Mutations in a nanobody designed against a bacterial HPt domain-containing protein

The target, a bacterial HPt domain-containing protein: MNELKYDIKKIVEFLGGGIDETIIASLIGIFVSSVNDEFPAFAEAVAADDRSAIHKIGHKLKGSSANLGFEYFRKLCEDLEQHARNDLDFDYKAAFEQLGTEKQSIEEWFDSVKADYGL

The starting binder, a nanobody of 125 residues: EVQLVESGGGLVEAGGSLRLSCVASGLTFSTYNMAWFRQVPGQEREFVSHISWDGKNIYYADSVKGRFTISRDNAKNAMYLQMNELKPDDTAVYYCAAGEGDTPFVINPRAADFWGQGTQVTVSS

Predicted starting complex, target first:
Amino acid sequence: MNELKYDIKKIVEFLGGGIDETIIASLIGIFVSSVNDEFPAFAEAVAADDRSAIHKIGHKLKGSSANLGFEYFRKLCEDLEQHARNDLDFDYKAAFEQLGTEKQSIEEWFDSVKADYGL
Amino acid sequence: EVQLVESGGGLVEAGGSLRLSCVASGLTFSTYNMAWFRQVPGQEREFVSHISWDGKNIYYADSVKGRFTISRDNAKNAMYLQMNELKPDDTAVYYCAAGEGDTPFVINPRAADFWGQGTQVTVSS
């Protein structure tokens, strides 16, 4: 049996089962769009070691991913955010690379299922 | 300092109505997405309703859809929840929550940056 990495029905269960799948699919679309809009500035902040910008963008994307239970994405954002908030030495570039891989994984999955919800 | 203050809770008979208010201070209210959550002792906070900063995106939990109406008045720094056709299962502490406007929505407690202290709603049968 193959277990899907992402599944809209599992996200509905994560949220307690009280929100329609079509609404969840729309919110995933908004999340993906928000990540795409922020990612260039996030990459620039990491390249420039701009701790203030890393903290602010990491916080935003942590919050939006937490809504939908994208836990690995959320944890990577939290790691970037917390280290930058506290002005700590940390491999920001490596963590951001992992975040980029996870972003692409979510996008590819959502592209494969969004038509089922009219998106 | 940010404060969210809920009011309007109380005891009501099944089938009755209540209107909850949440008044915000210490933030630029018109830039915040707002949500209502509720909690029964021993359970996690449960999503009730969401309204975006501009009022254009409104979501409801399935259990309250058609009975509850969320609204906001940015001039008064306030959000409201009109609760009609109340059922005993609606008994809970109701919490107002805010997420920064650059967070696109607030449907999970983990996405909220600020919380009120809650107002008790009790629906008797």

The site was a mostly helical surface. At one end, target Ile19, Ile23, Leu27 and Ile30 formed a hydrophobic patch, covered by binder Phe47 from the framework, Tyr59 from CDR2, and Pro104, Phe105 and Ile107 from CDR3. Beside it lay a more polar stretch of the target, including Lys60, Ser64 and Asn67, the last hydrogen bonded to the CDR3 backbone. Residues are numbered sequentially along each chain, not by an antibody scheme. All structures and binding outcomes described here came from computational prediction, and none was measured. Each variant was made from and compared with the reference, the best design up to that point.

Asp102Gln+Phe105Tyr+Val106Asn, all in CDR3, was computed to be neutral and was not kept. Gln102 rested against target Lys60 as the aspartate had, and position 106 still only grazed target Asn67. Tyr105 traded target Ile30 for Phe31 and hydrogen bonded to the backbone of target Ser64, while binder Arg110 lost its salt bridge to target Glu71. Gains and losses may have cancelled.

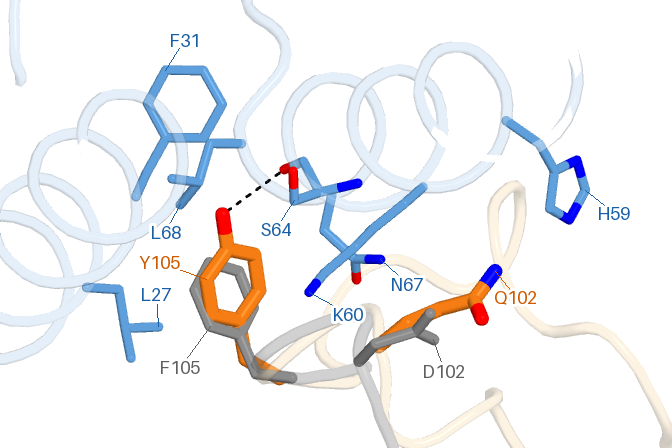
Phe105Tyr and Asp102Gln, with old side chains in gray, new ones in orange, and target residues including Phe31, Lys60 and Ser64 in blue. The close-ups each come from a single predicted structure, whose polar contacts are dashed; only those that persist from model to model count as bonds in the text.

Phe105Tyr+Ile107Leu+Asn108Ile was computed to be unfavorable. The original residues had each made a backbone hydrogen bond to target Asn67, and Asn108 also bonded to the backbone of target Ala66, which an isoleucine side chain cannot do. The variant could not be placed reliably on the target, so its contacts were unknown and no single mutation could be blamed.

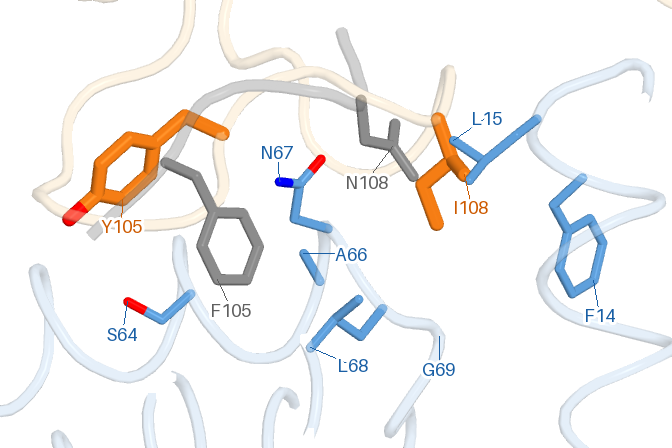
Asn108Ile and Phe105Tyr, with target residues including Phe14, Leu15, Ala66 and Asn67.

For Asp102Glu, the computed result was essentially no change. The longer side chain formed a salt bridge with target Lys60 but also approached target Glu38, where repulsion may have offset the gain.

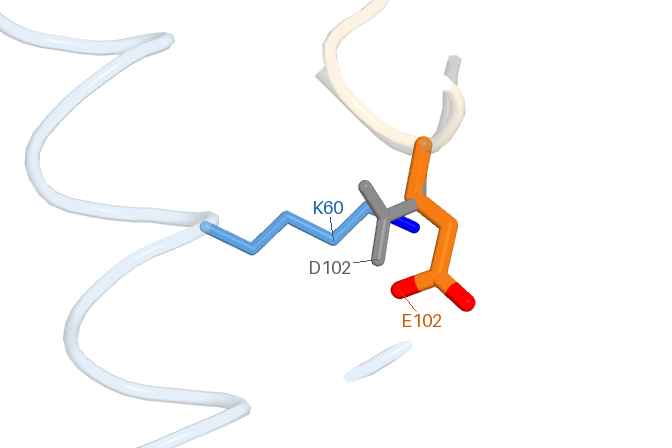
Asp102Glu beside target Lys60.

Asp102Gly was computed to be favorable and became the reference. Where aspartate had leaned on target Lys60, glycine only brushed Lys60 and Ser34, and binder Glu100 now met target His59. Since neither glutamine nor glutamate had brought a gain, the loop may have benefited more from room and backbone freedom than from a side-chain contact.

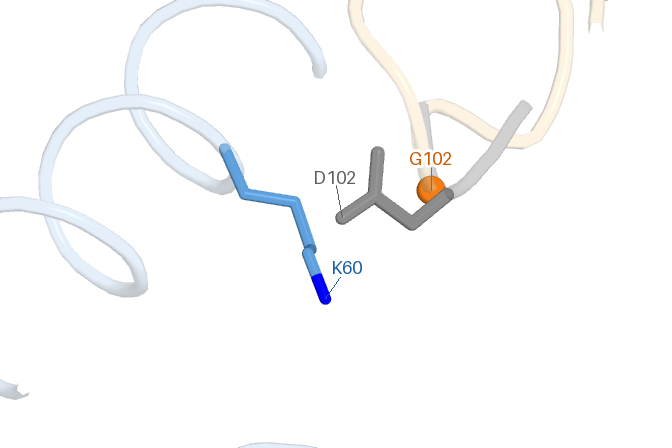
Asp102Gly beside target Lys60.

Thr103Ser+Val106Leu+Ala112Val, also in CDR3, was computed to be favorable, and all three mutations were carried forward. Thr103 had made only glancing contacts, whereas Ser103 hydrogen bonded to target Ser34 and Ser64. The backbone of binder Gly102 also gained bonds to target Ser64 and the Lys60 backbone. Leu106 remained at the edge of target Asn67, and position 112 had no lasting contact before or after. The smaller serine plausibly let the loop settle closer, although no variant isolated its contribution.

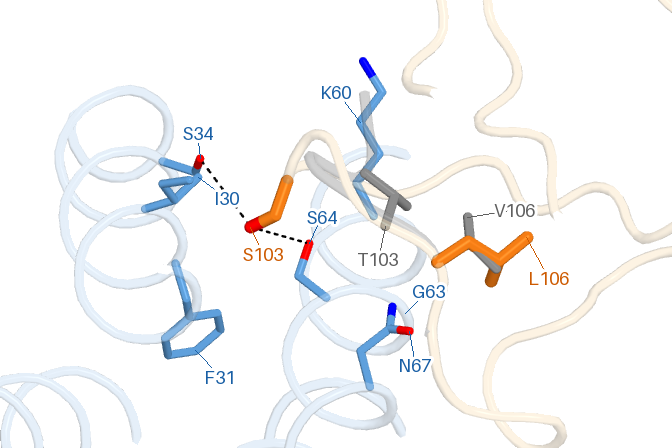
Thr103Ser and Val106Leu, with target residues including Ser34, Lys60, Ser64 and Asn67.

Leu106Glu was computed to be strongly unfavorable. Like leucine, glutamate hardly reached target Asn67, yet binder Gly102 lost its backbone hydrogen bonds and Ser103 lost its bond to target Ser34. The effect therefore seemed indirect, perhaps because a charge here disturbed the shape of the loop.

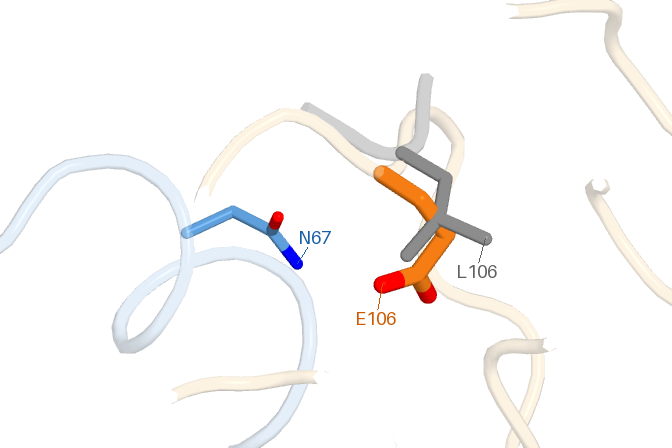
Leu106Glu near target Asn67.

The combination Gly102Asp+Pro104Leu+Leu106Val made no clear computed difference, and the reference stayed. Asp102 lay against target Lys60 without glycine's backbone bonds, and Ser103 lost its hydrogen bonds too. In possible compensation, Leu104 kept proline's contact with target Ile30 and added Ser34 and Ser64, while binder Glu100 bonded to target His59. Val106 remained peripheral.

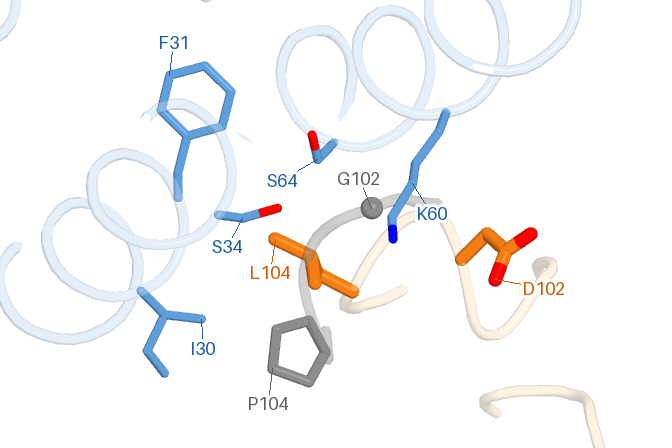
Pro104Leu and Gly102Asp, with target Ile30, Phe31, Ser34, Lys60 and Ser64.

On its own, Gly102Asp was computed to be unfavorable. Binder residues 102 and 103 again lost their hydrogen bonds to target Ser34, Lys60 and Ser64. Aspartate's contact with Lys60 and a bond from binder Glu100 to target His59 apparently did not make up for them, in keeping with the earlier preference for glycine.

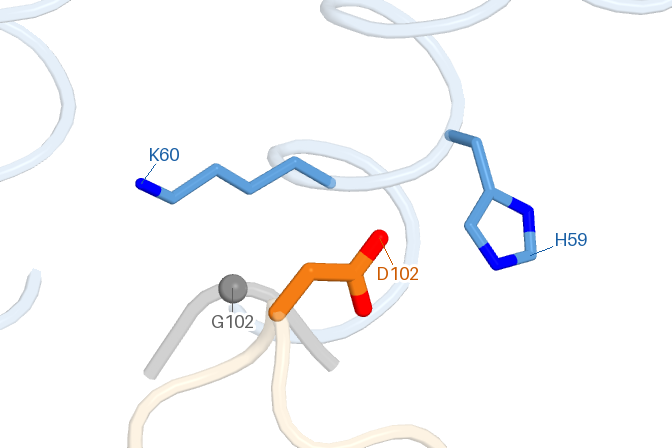
Gly102Asp near target His59 and Lys60, with the old binder laid onto the new pose.

Pro104Leu alone was also computed to be unfavorable. Leucine left target Ile30 for Ser34 and Ser64, and the Gly102 backbone bonds and the bond from Ser103 to target Ser34 disappeared. Proline's rigid ring may have held its neighbors in position. The contacts did not establish why two individually harmful mutations had been tolerated together alongside Leu106Val.

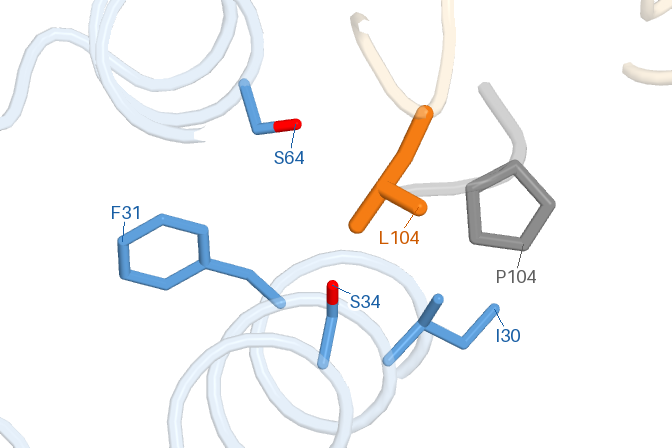
Pro104Leu with target Ile30, Phe31, Ser34 and Ser64.

With Ser103Leu, the computed outcome was unfavorable. Leucine touched target Ile30, Phe31, Ser34 and Ser64, but serine's hydrogen bonds were gone, along with those of Gly102 and the contact between Pro104 and target Ile30. This polar spot appeared to suit a small hydroxyl better than added hydrophobic bulk.

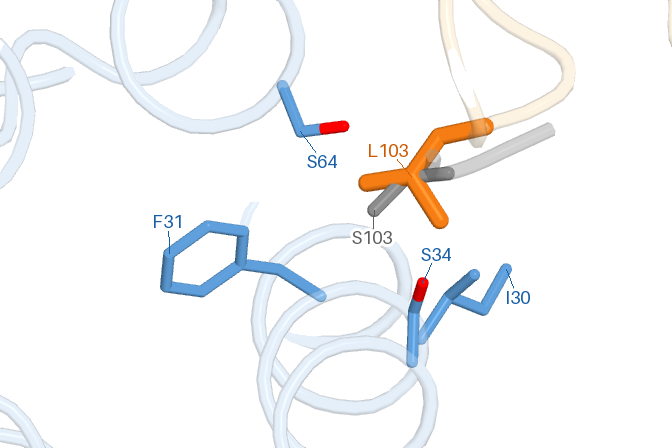
Ser103Leu with target Ile30, Phe31, Ser34 and Ser64.

Tyr59His+Glu100Lys+Gly101Thr, spanning CDR2 and CDR3, was computed to be neutral and was not retained. His59 kept target Ile23 but gave up Leu27. Position 100 stayed at the fringe of target His59 and Lys60, which may explain why the charge reversal was tolerated. Thr101 rested on target Gly63, whereas glycine had only skimmed Lys60 and Ser64.

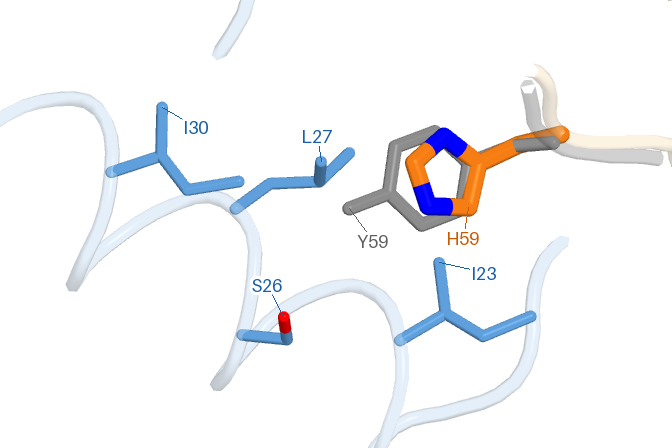
Tyr59His with target Ile23, Ser26, Leu27 and Ile30.

Gly101Ile was computed to be unfavorable by a large margin. Isoleucine found no stable partner on the target, the Gly102 backbone bonds were lost, and Ser103 let go of target Ser34. Because threonine had been tolerated in combination, glycine did not seem essential here, but a larger, wholly nonpolar side chain may have displaced the loop.

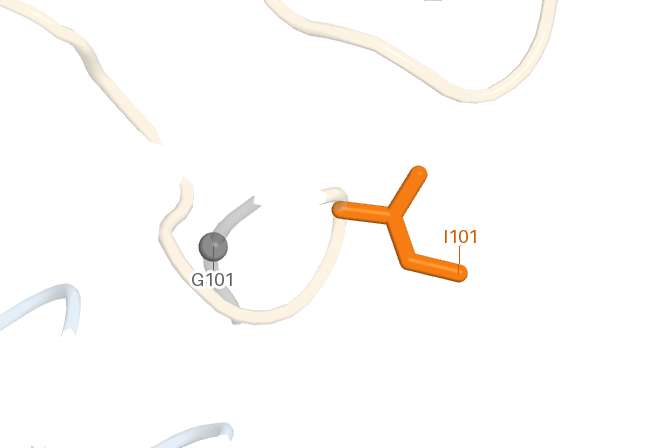
Gly101Ile, with the old binder laid onto the new pose.

Arg110Thr, late in CDR3, left predicted binding about the same and was not adopted. Arginine had lain against target Phe14 in the reference, and threonine instead hydrogen bonded to the backbone of target Ala66, seemingly an even exchange.

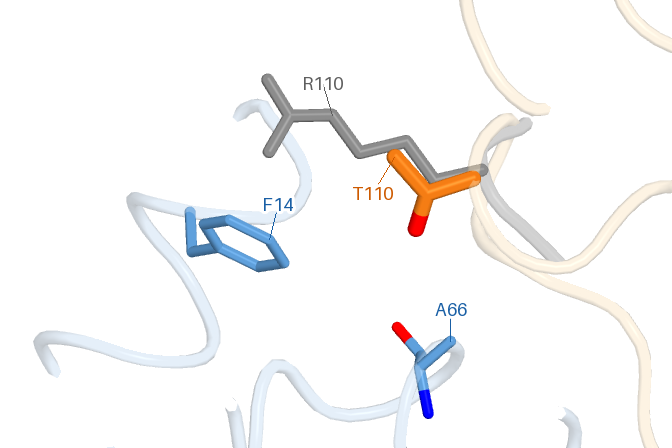
Arg110Thr with target Phe14 and Ala66.

Asn57Ser+Tyr59Phe+Glu100Gly was computed to be strongly unfavorable. Ser57 in CDR2 lost a faint contact with target Ile30, Gly100 lost similar ones with target His59 and Lys60, and Phe59 kept target Leu27 but not Ile23. The Gly102 backbone bonds and the bond from Ser103 to target Ser34 broke again. An extra glycine might have loosened CDR3, but the three effects could not be separated.

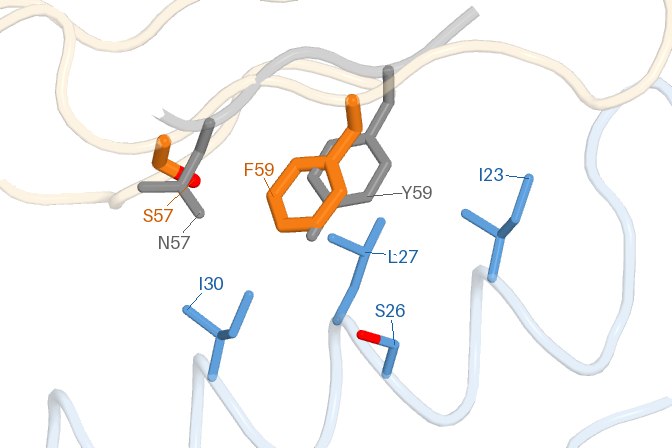
Tyr59Phe and Asn57Ser, with target Ile23, Ser26, Leu27 and Ile30.

Asn57Ile was computed to be neutral, leaving the reference unchanged. Asparagine had scarcely reached target Ile30 and isoleucine made no persistent contact, so the added hydrophobic surface apparently went unused.

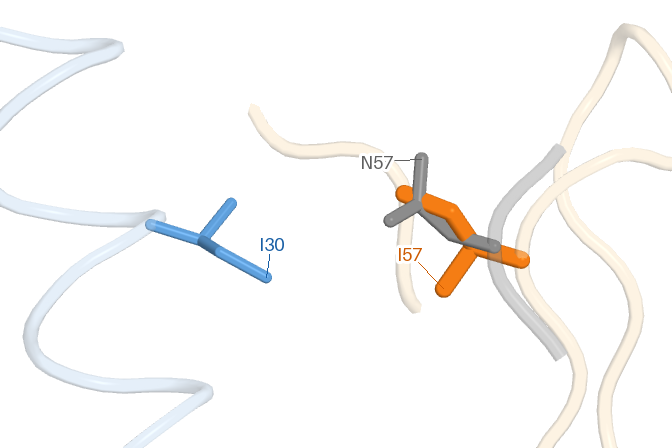
Asn57Ile near target Ile30.

Tyr59Glu was computed to be favorable and became the reference. Glutamate retained the contact with target Ile23, dropped that with Leu27 and formed no new salt bridge. The contacts did not explain the gain, though it suggested that an aromatic ring was unnecessary here.

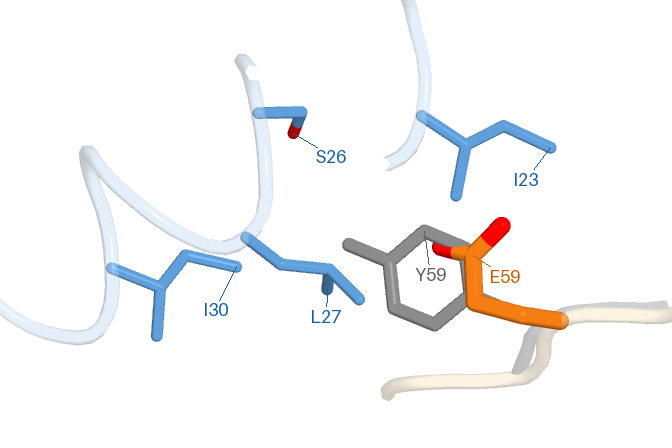
Tyr59Glu with target Ile23, Ser26, Leu27 and Ile30.

The best design overall carried Tyr59Glu+Asp102Gly+Thr103Ser+Val106Leu+Ala112Val. It was computed to be far more favorable than the start, with a confidently predicted interface.

Its sequence: EVQLVESGGGLVEAGGSLRLSCVASGLTFSTYNMAWFRQVPGQEREFVSHISWDGKNIEYADSVKGRFTISRDNAKNAMYLQMNELKPDDTAVYYCAAGEGGSPFLINPRAVDFWGQGTQVTVSS

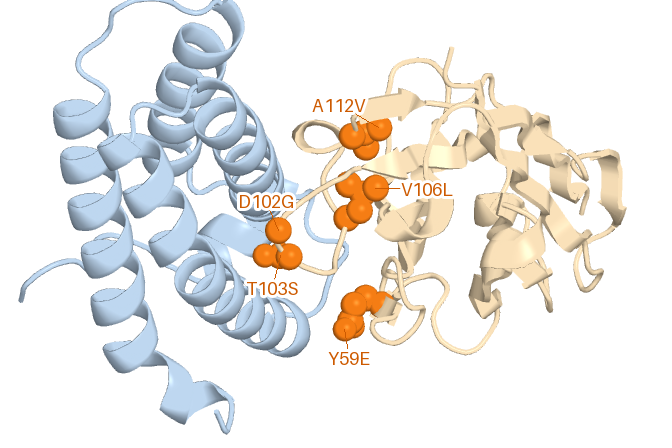
The final complex, with the target in pale blue, the binder in pale orange and the side chains that differ from the start as orange spheres.

For this target, the predictions favored a CDR3 that hydrogen bonded closely to target Ser34, Lys60 and Ser64, using glycine at binder position 102, a small hydroxyl side chain at 103 and proline at 104. Hydrophobic binder Phe47, Phe105 and Ile107 covered the nonpolar patch, the backbone at 105, 107 and 108 engaged target Asn67, and the Asn108 amide bonded to target Ala66. Binder Asp62 added a backbone bond to target Gly18. These anchors were present in both the first and the best design, though none was tested singly. The predictions also preferred glutamate to tyrosine at binder position 59 and tolerated isoleucine at 57 and threonine at 110. They disfavored a bulky hydrophobic residue introduced alone at 101, 103 or 104, aspartate alone at 102, and glutamate at 106. Each of these cost hydrogen bonds at binder positions 102 and 103, even when the mutated side chain itself hardly met the target.